# Changing a nanobody against CyaY

The target is the iron donor protein CyaY from an Acidobacteriota bacterium.

Target sequence: MDISEFQQRASDLFEQLQDGLDRYQDDLDYEFGHAKLVIHALTKPDVYVVNTQQAAFQMWMAGQAKAWHFDWDEQREDWYDAKNKIGIHEALSTCLSQLCGKAITL

Starting nanobody, numbered sequentially along the chain: QVQLVESGGGLVQAGGSLRLSCAASGALSRFHYMTWFRQAPGKEREFVAAVVLELNKTTYLPSVKGRFTISRDNAKNTVYLQMSSLKPEDTAVYYCGGRLDAIRSGDYQRFYWGQGTQVTVSS

Backbone model:
């Protein structure tokens, strides 16, 4: 993966996540800028952050004292964390569902 | 240094009204959103209301929706909680809270709390 491909796939992911978050406006809010997506669960003081790590060609996710590092998986066609064995959509959906106390599917 | 100071709490009869104020030590435009939480004796802190400041988007705890209104006065750097049709179960310490604009400030982890103001609703 080169820098141009990385940037396009990262941009695609940020769009997908924002489109998903827009379906849950009563529960969640977000800020996006400079390749960083900050997600607020309004009903709790906690946040989740998704950002690029371009030097590693990774997407990073952090919140509740935990972090995930996702590589683009060509076979899955998804951003995947091999250490935690989870894709970013499922990881973020699970974490936000726990935070909001209701089903959030991104 | 960000500071939030609540005021306006007190004793009120059931069915009555009360307005809480939360004064910020700086411009409200530094904040992304402001909240009110409450804590009754022996219970965990509970979300009450929030406003996302640029969008003026509000969210409420279902049990207070239609009775409580969150608002602000940017000139006074103050957020309000207008409470009406108060019930004994609304008795709690009310806390103002907020989070700075994460992109402009670079601070996306810190949540700021006020000291709390007591609201007591008698039957």
């Amino acid at each position: 993966m080169d820098i141009s491909e990385f940037q396009q796939r990262a941009s695609d992911l940020f769009e997908q996540l924002q489109d998903g978050l827009d379906r849950y406006q009563d529960d969640l809010d977000y800020e996006f800028g400079h390749a960083k997506l900050v997600i607020h669960a309004l009903t709790k003081p906690d946040v989740y952050v998704v950002n690029t790590q371009q030097a590693a060609f990774q997407m990073w996710m952090a919140g509740q004292a935990k972090a995930w590092h996702f590589d683009w998986d060509e076979q899955r066609e998804d951003w995947y964390d091999a250490k935690n064995k989870i894709g970013i959509h499922e990881a973020l959906s699970t974490c936000l569902s726990q935070l909001c106390g209701k089903a959030i599917t991104l | 240094q960000v500071q939030l100071v609540e005021s306006g709490g007190g004793l009120v009869q059931a069915g009555g009204s009360l307005r809480l104020s939360c004064a910020a030590s700086g411009a409200l435009s530094r904040f992304h959103y402001m909240t009110w939480f409450r804590q009754a004796p022996g219970k965990e802190r509970e979300f009450v209301a929030a406003v996302v400041l640029e969008l003026n988007k509000t969210t409420y705890l279902p049990s207070v929706k239609g009775r409580f209104t969150i608002s602000r006065d940017n000139a006074k750097n103050t957020v309000y909680l207008q409470m009406s049709s108060l019930k004994p179960e609304d008795t709690a310490v009310y806390y103002c809270g907020g989070r700075l604009d994460a992109i402009r400030s670079g601070d996306y982890q810190r949540f700021y709390w006020g000291q709390g103001t007591q609201v007591t609703v008698s039957s």

Every structure and every effect on binding here is computed rather than measured.

## 1. Y108E

True or false: the Y108E design is predicted to bind less tightly than the incumbent, the best design so far.

True, far less tightly, so the starting design stays. In the binder's CDR3, Y108 rests against target K36, V38 and V49, while the glutamate design cannot be placed reliably. A charged carboxylate is probably a poor substitute for an aromatic ring over these nonpolar valines.

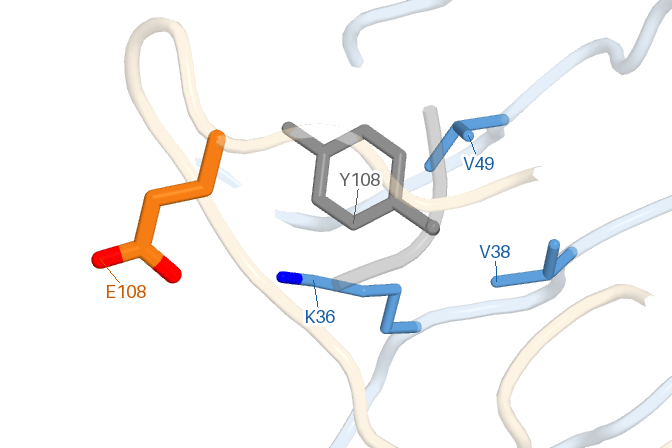
Y108E laid onto the incumbent's pose, with the old side chain gray, the new one orange and target K36, V38 and V49 blue. Only one of the repeated predictions is pictured each time, with dashes for its possible hydrogen bonds; some don't hold up in repeat predictions, and the text doesn't count them.

## 2. L100Y+F111S

Is L100Y+F111S bad news for predicted binding?

Yes, very bad news, and neither change is kept. In CDR3, L100 only grazes target E31, whereas F111 lies against target P45. No dependable complex emerges for the new design. Losing a ring against proline is a plausible cause, but the bulkier Y100 could also be responsible.

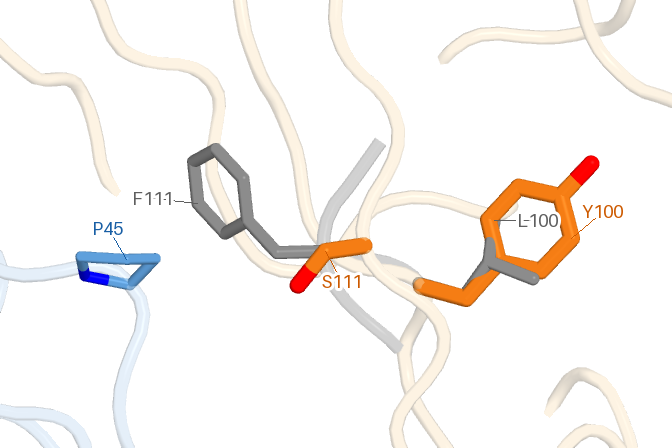
L100Y+F111S laid onto the incumbent's pose, with target P45.

## 3. H32L

How does the H32L design fare against the target, compared with the incumbent?

It is predicted to fare far worse and is dropped. H32 in CDR1 hydrogen-bonds to target D29 and sits against both D29 and E31. With leucine, the binder's placement becomes uncertain. A hydrocarbon side chain cannot supply that hydrogen bond and probably suits this acidic patch poorly.

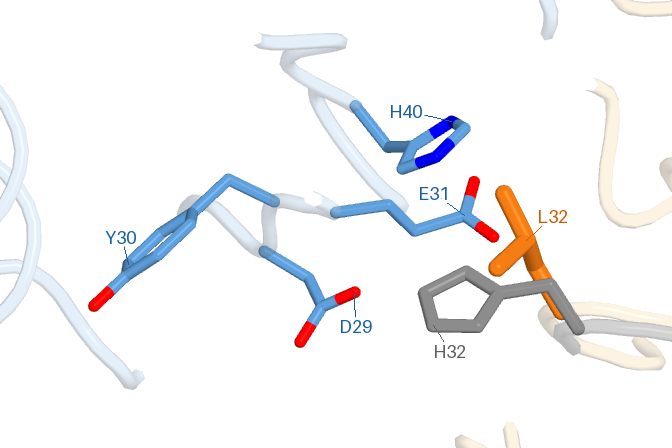
H32L laid onto the incumbent's pose, with target D29, Y30, E31 and H40.

## 4. T59L

What does T59L do to binding?

Nothing notable: predicted binding holds steady, and threonine stays. T59 in CDR2 only brushes target D26 and L42. Leucine does likewise and just reaches target T43, apparently burying too little surface for its greater hydrophobicity to matter.

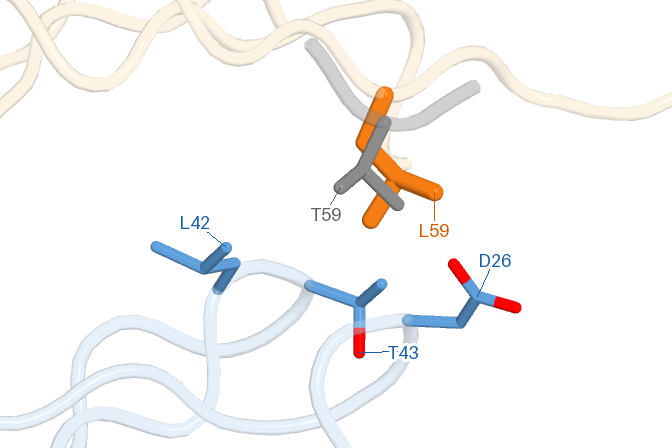
T59L with target D26, L42 and T43.

## 5. H32K

How does H32K alter the way the binder recognises the target?

Predicted recognition worsens sharply, so histidine stays. Lysine might seem a natural partner for target D29 and E31, which binder H32 touches, yet the design finds no convincing binding position. This suggests that histidine's shape and hydrogen-bond geometry matter more here than a positive charge.

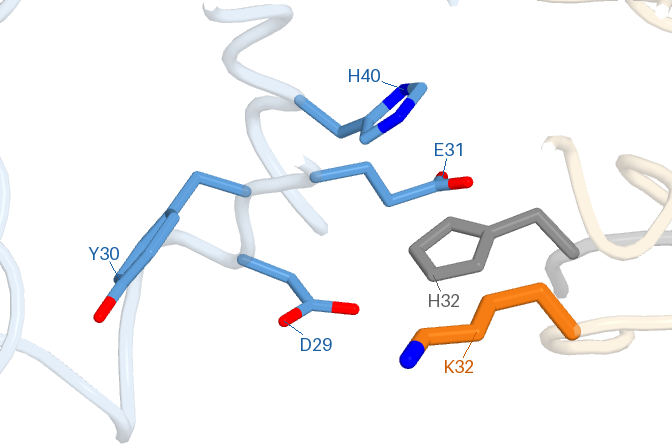
H32K with target D29, Y30, E31 and H40.

## 6. K57R

True or false: the K57R design is predicted to bind less tightly than the incumbent.

False; it is predicted to bind more tightly and becomes the incumbent. K57 in CDR2 hydrogen-bonds to the backbone of target Q25. Arginine instead leans on Q25 and forms a salt bridge with target D29, probably helped by its longer reach and broad guanidinium group.

Elsewhere, binder F37 meets target P45 and binder T59 hydrogen-bonds to the target D26 backbone, while binder V52 and Y108 let go of target L42 and K36, respectively.

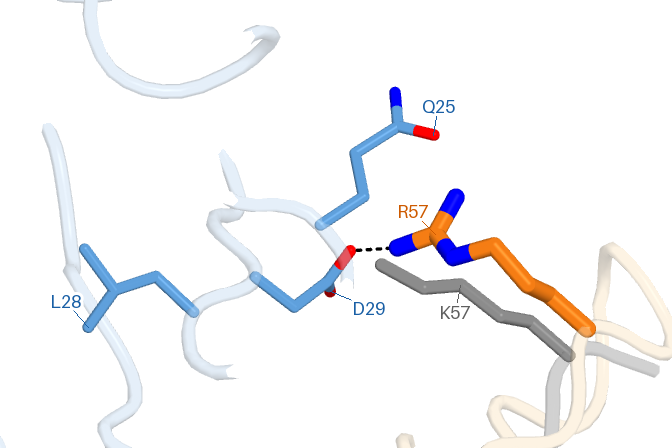
K57R with target Q25, L28 and D29.

## 7. L55K

Is L55K bad news for predicted binding?

No, it is neither good nor bad, and leucine stays. L55 in CDR2 has no lasting contact with the target. Lysine forms a salt bridge with target D29, and binder V52 regains target L42. These gains bring no clear benefit, perhaps because pairing exposed charges barely repays the cost of displacing their water.

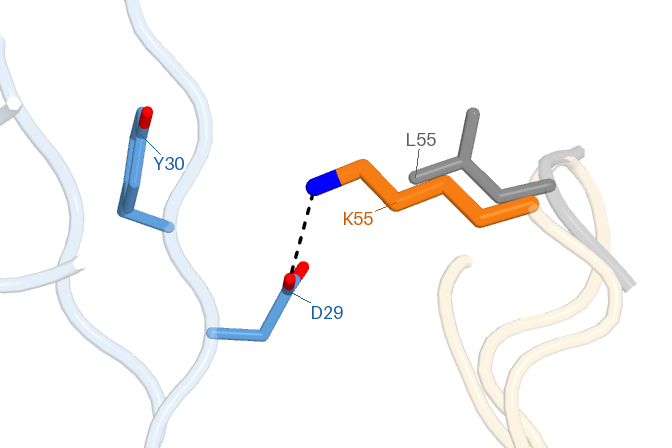
L55K with target D29 and Y30.

## 8. Y33N+R57I

How does the Y33N+R57I design fare compared with the incumbent?

It fares far worse in the prediction and is discarded. Binder Y33, in CDR1, covers target H40 and L42, while binder R57 touches target Q25 and pairs with D29. The new design has no trustworthy placement. Asparagine removes an aromatic surface and isoleucine removes a charge, so either or both could explain the loss.

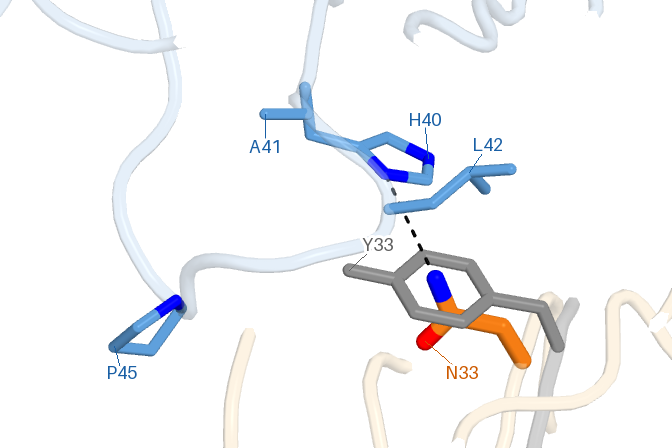
Y33N with target H40, A41, L42 and P45.

## 9. H32W

What does H32W do to binding?

It greatly weakens predicted binding, and the incumbent stands. Binder H32 now nestles against target D29, E31 and H40, still hydrogen-bonded to D29. Tryptophan also offers a ring and an NH donor, but yields no reliable complex. Together with the leucine and lysine results, this points to a site that needs a compact, polar ring.

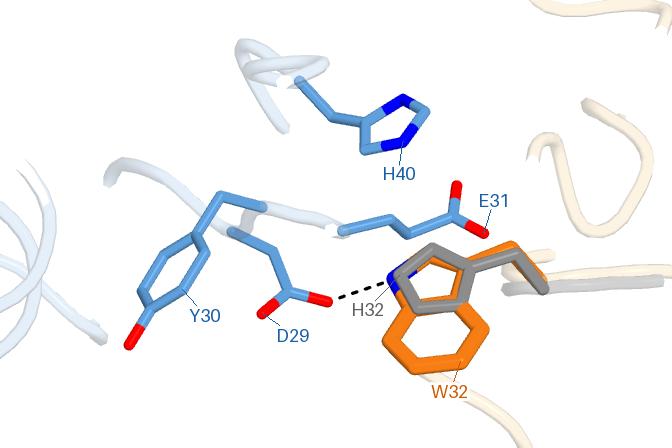
H32W with target D29, Y30, E31 and H40.

## 10. Y108F

How does Y108F alter the way the binder recognises the target?

Predicted recognition is essentially unchanged, and tyrosine is retained. Phenylalanine covers target V38 and V49 as tyrosine does, and binder V52 recovers its contact with target L42. The hydroxyl therefore looks dispensable, with the ring doing the useful work.

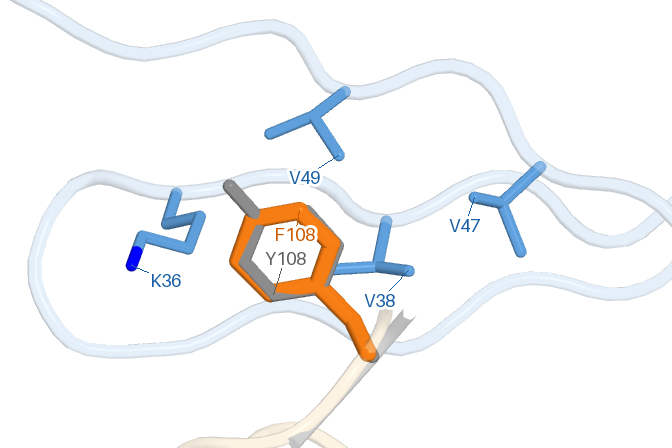
Y108F with target K36, V38, V47 and V49.

## 11. D101S

True or false: the D101S design is expected to bind less tightly than the incumbent.

False; its predicted binding is tighter, and D101S is carried forward with K57R. D101 in CDR3 holds a negative charge close to the likewise negative target E31. Serine removes that charge and hydrogen-bonds to E31, probably turning a repulsion into an attraction.

Binder V52, R99 and A102 also settle against target L42, D46 and E31, respectively, while binder I103 leaves target F32 and G33.

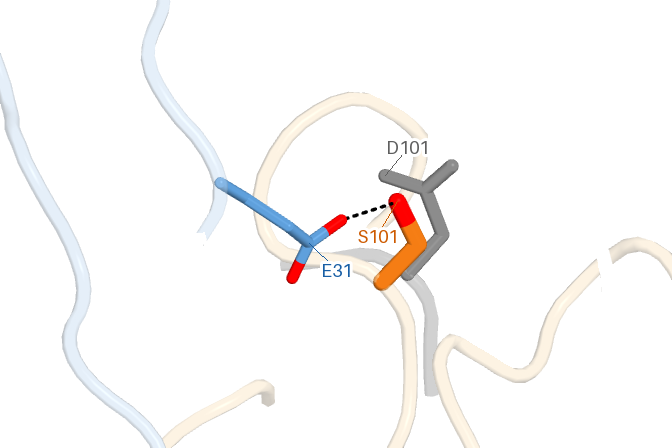
D101S with target E31.

## 12. Y108M

Is Y108M bad news for predicted binding?

Yes, the loss is large, and tyrosine stays. Binder Y108 lies over target V38 and V49, but methionine keeps no stable contact. Binder I103 and Q109 pick up target G33 and V47, while binder R99 and A102 lose their packing against target D46 and E31. Since phenylalanine is tolerated and both methionine and glutamate fare badly, the position seems to need a flat ring, beyond mere hydrophobicity.

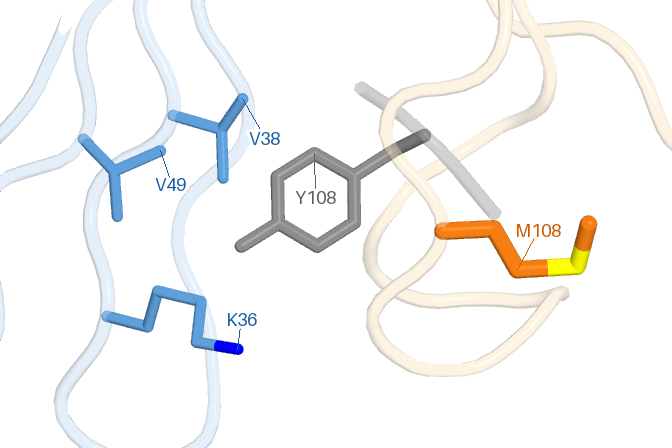
Y108M with target K36, V38 and V49.

## 13. V52I+L55K

How does the V52I+L55K design fare compared with the incumbent?

It is predicted to fare better, and both changes are kept. In CDR2, I52 touches target D29 and L42 as valine does, with an extra carbon. K55 replaces an unengaged leucine, lying against target D29 and forming a salt bridge with it. Binder R57 adds a hydrogen bond to the target L28 backbone, and binder T59 closes on target D26.

L55K alone is neutral in design 7, so isoleucine may help the loop fit. However, V52I is never tried alone, and D101S has arrived in between, so neither change can take the credit.

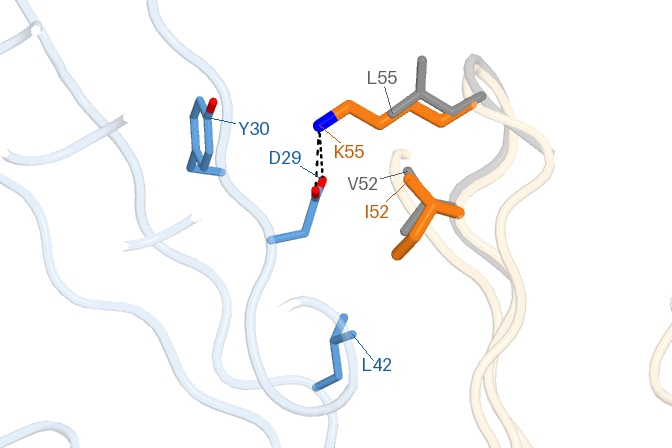
V52I+L55K with target D29, Y30 and L42.

## 14. R57K

What does R57K do to binding?

It weakens predicted binding, so arginine stays. Binder R57 hydrogen-bonds to the backbones of target Q25 and L28 and forms a salt bridge with D29. Lysine keeps the Q25 contacts but gives up L28 and pairs with target D26 instead. Binder K55, T59 and R99 also lose some packing. As in design 6, arginine's forked head seems better able to reach target D29.

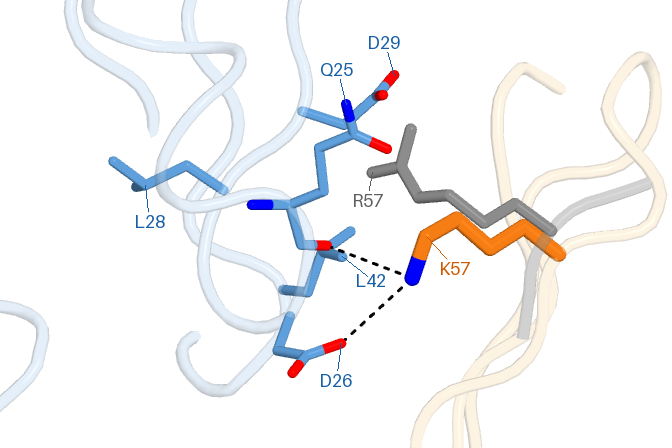
R57K with target Q25, D26, L28, D29 and L42.

## 15. L100R

How does L100R alter the way the binder recognises the target?

Modelled recognition stays about the same, and the change is not kept. Like leucine, arginine only skims target E31 and forms no salt bridge, while binder R99 loses its hydrogen bond to the target P45 backbone. An opposite charge apparently adds little without close contact.

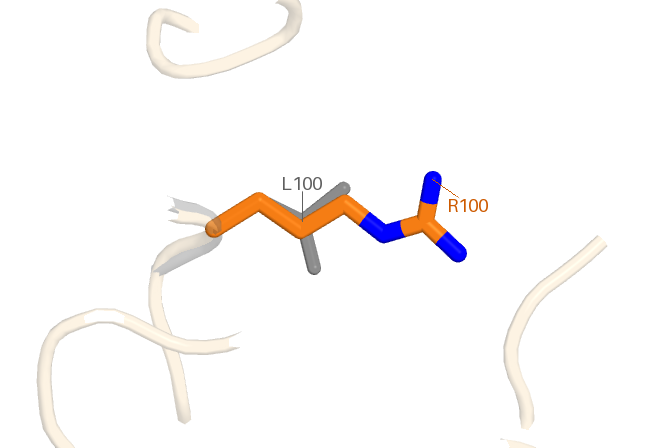
L100R, with no target residue near enough to be drawn.

## 16. L100K

True or false: the L100K design is predicted to bind less tightly than the incumbent.

False; computed binding is roughly equal, and leucine remains. Lysine too stays at the fringe of target E31, and the bond from binder R99 to the target P45 backbone again disappears. This side chain seems to lie mostly outside the interface.

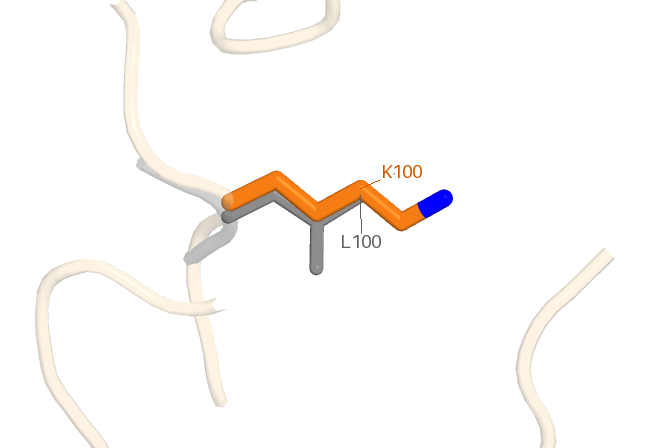
L100K, with no target residue close enough to appear.

## 17. S101H+A102S

Is S101H+A102S bad news for predicted binding?

Yes, very bad news, and both changes are dropped. Binder S101 hydrogen-bonds to target E31, which histidine hardly reaches. Binder S102 keeps alanine's backbone hydrogen bond to E31 and its contact with target V38, but trades packing against E31 for a side-chain hydrogen bond.

Binder H32 and R99 gain hydrogen bonds to target H40, yet R99 comes away from target D46 and V47. The larger side chains may disturb the seating of CDR3, though their effects cannot be separated.

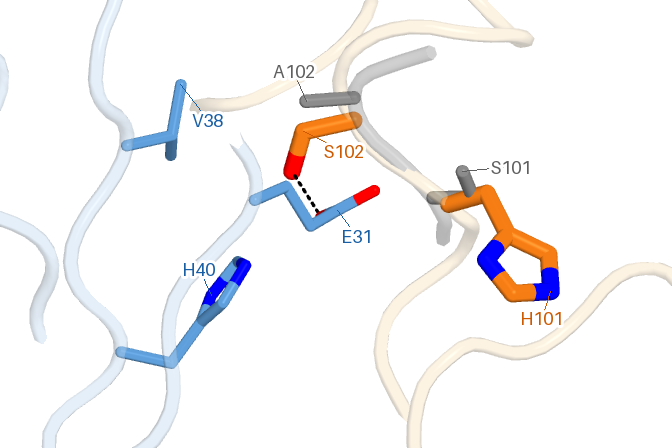
S101H+A102S with target E31, V38 and H40.

## 18. R99K

How does the R99K design fare compared with the incumbent?

It is predicted to fare about equally, and arginine stays. R99 in CDR3 lies along target H40, D46 and V47 and hydrogen-bonds to the P45 backbone. Lysine keeps only H40. Gains elsewhere may compensate: binder T59 and Y108 hydrogen-bond to target D26 and K36, respectively, and binder I103 meets target G33.

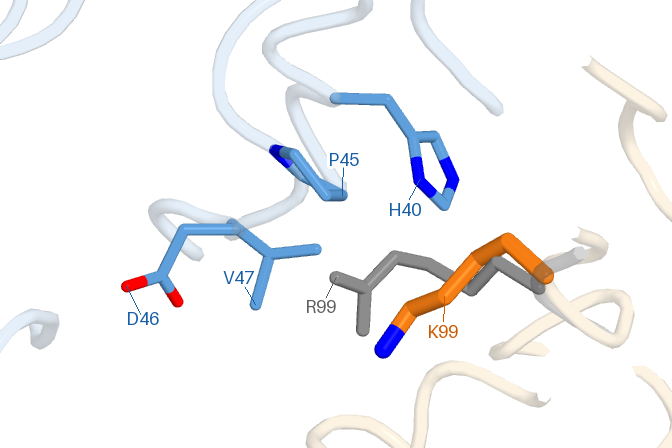
R99K with target H40, P45, D46 and V47.

## 19. R57Y+S101R

What does R57Y+S101R do to binding?

It weakens predicted binding, and the incumbent stands. Binder Y57 still rests on target Q25 and gains a hydrogen bond to D26, but lacks arginine's salt bridge to D29 and its bonds to the target backbone. Binder R101 scarcely meets target E31, forfeiting serine's hydrogen bond. Either loss could account for the result.

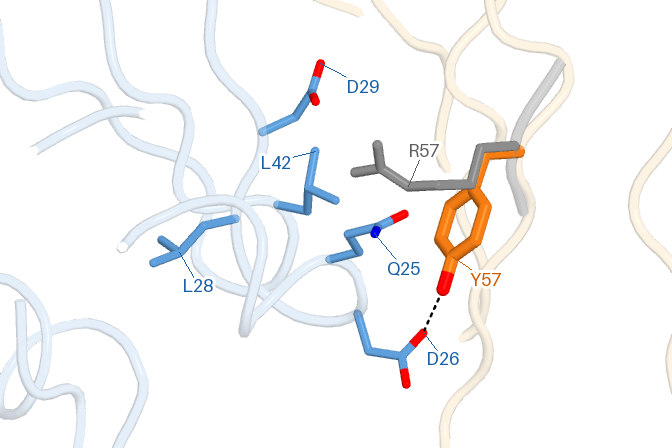
R57Y with target Q25, D26, L28, D29 and L42.

## What CyaY wants from a binder

The best design overall is design 13, which carries V52I+L55K+K57R+D101S. It is predicted to bind far better than the start, with a confidently modelled interface.

Final sequence: QVQLVESGGGLVQAGGSLRLSCAASGALSRFHYMTWFRQAPGKEREFVAAVILEKNRTTYLPSVKGRFTISRDNAKNTVYLQMSSLKPEDTAVYYCGGRLSAIRSGDYQRFYWGQGTQVTVSS

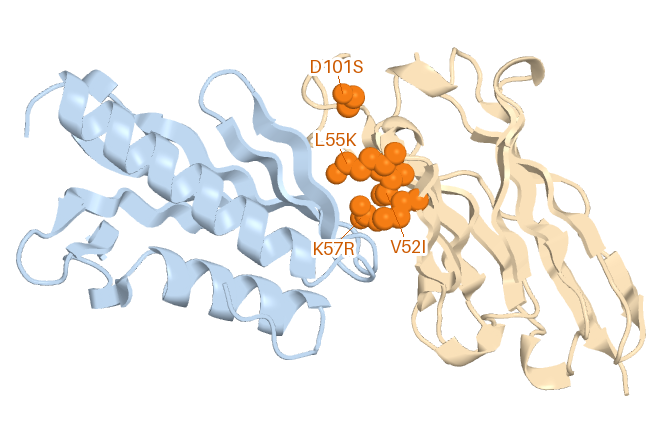
The final complex, with the target pale blue, the binder pale orange and the side chains of V52I+L55K+K57R+D101S as orange spheres.

The predictions favor well-fitted polar partners for the target's acidic stretch from Q25 to E31. On the binder, that means histidine at 32, arginine at 57 and a small, neutral hydrogen-bond donor, serine, at 101, next to A102. Binder I52 and K55 are favored as a pair beside target D29.

They also favor aromatic rings over the target's nonpolar surface, most clearly tyrosine or phenylalanine at binder 108 against target V38 and V49. Binder Y33, F111 and framework F37, F47 and W113 cover the region from target H40 to P45, although none is changed on its own. Binder positions 59, 99 and 100 tolerate the single changes tried, without benefit.

The predictions argue against a negative charge at binder 101, replacing H32 or R57, and removing the ring at 108. A positive charge near this acidic target is not sufficient in itself: it appears to help only where the side chain also fits.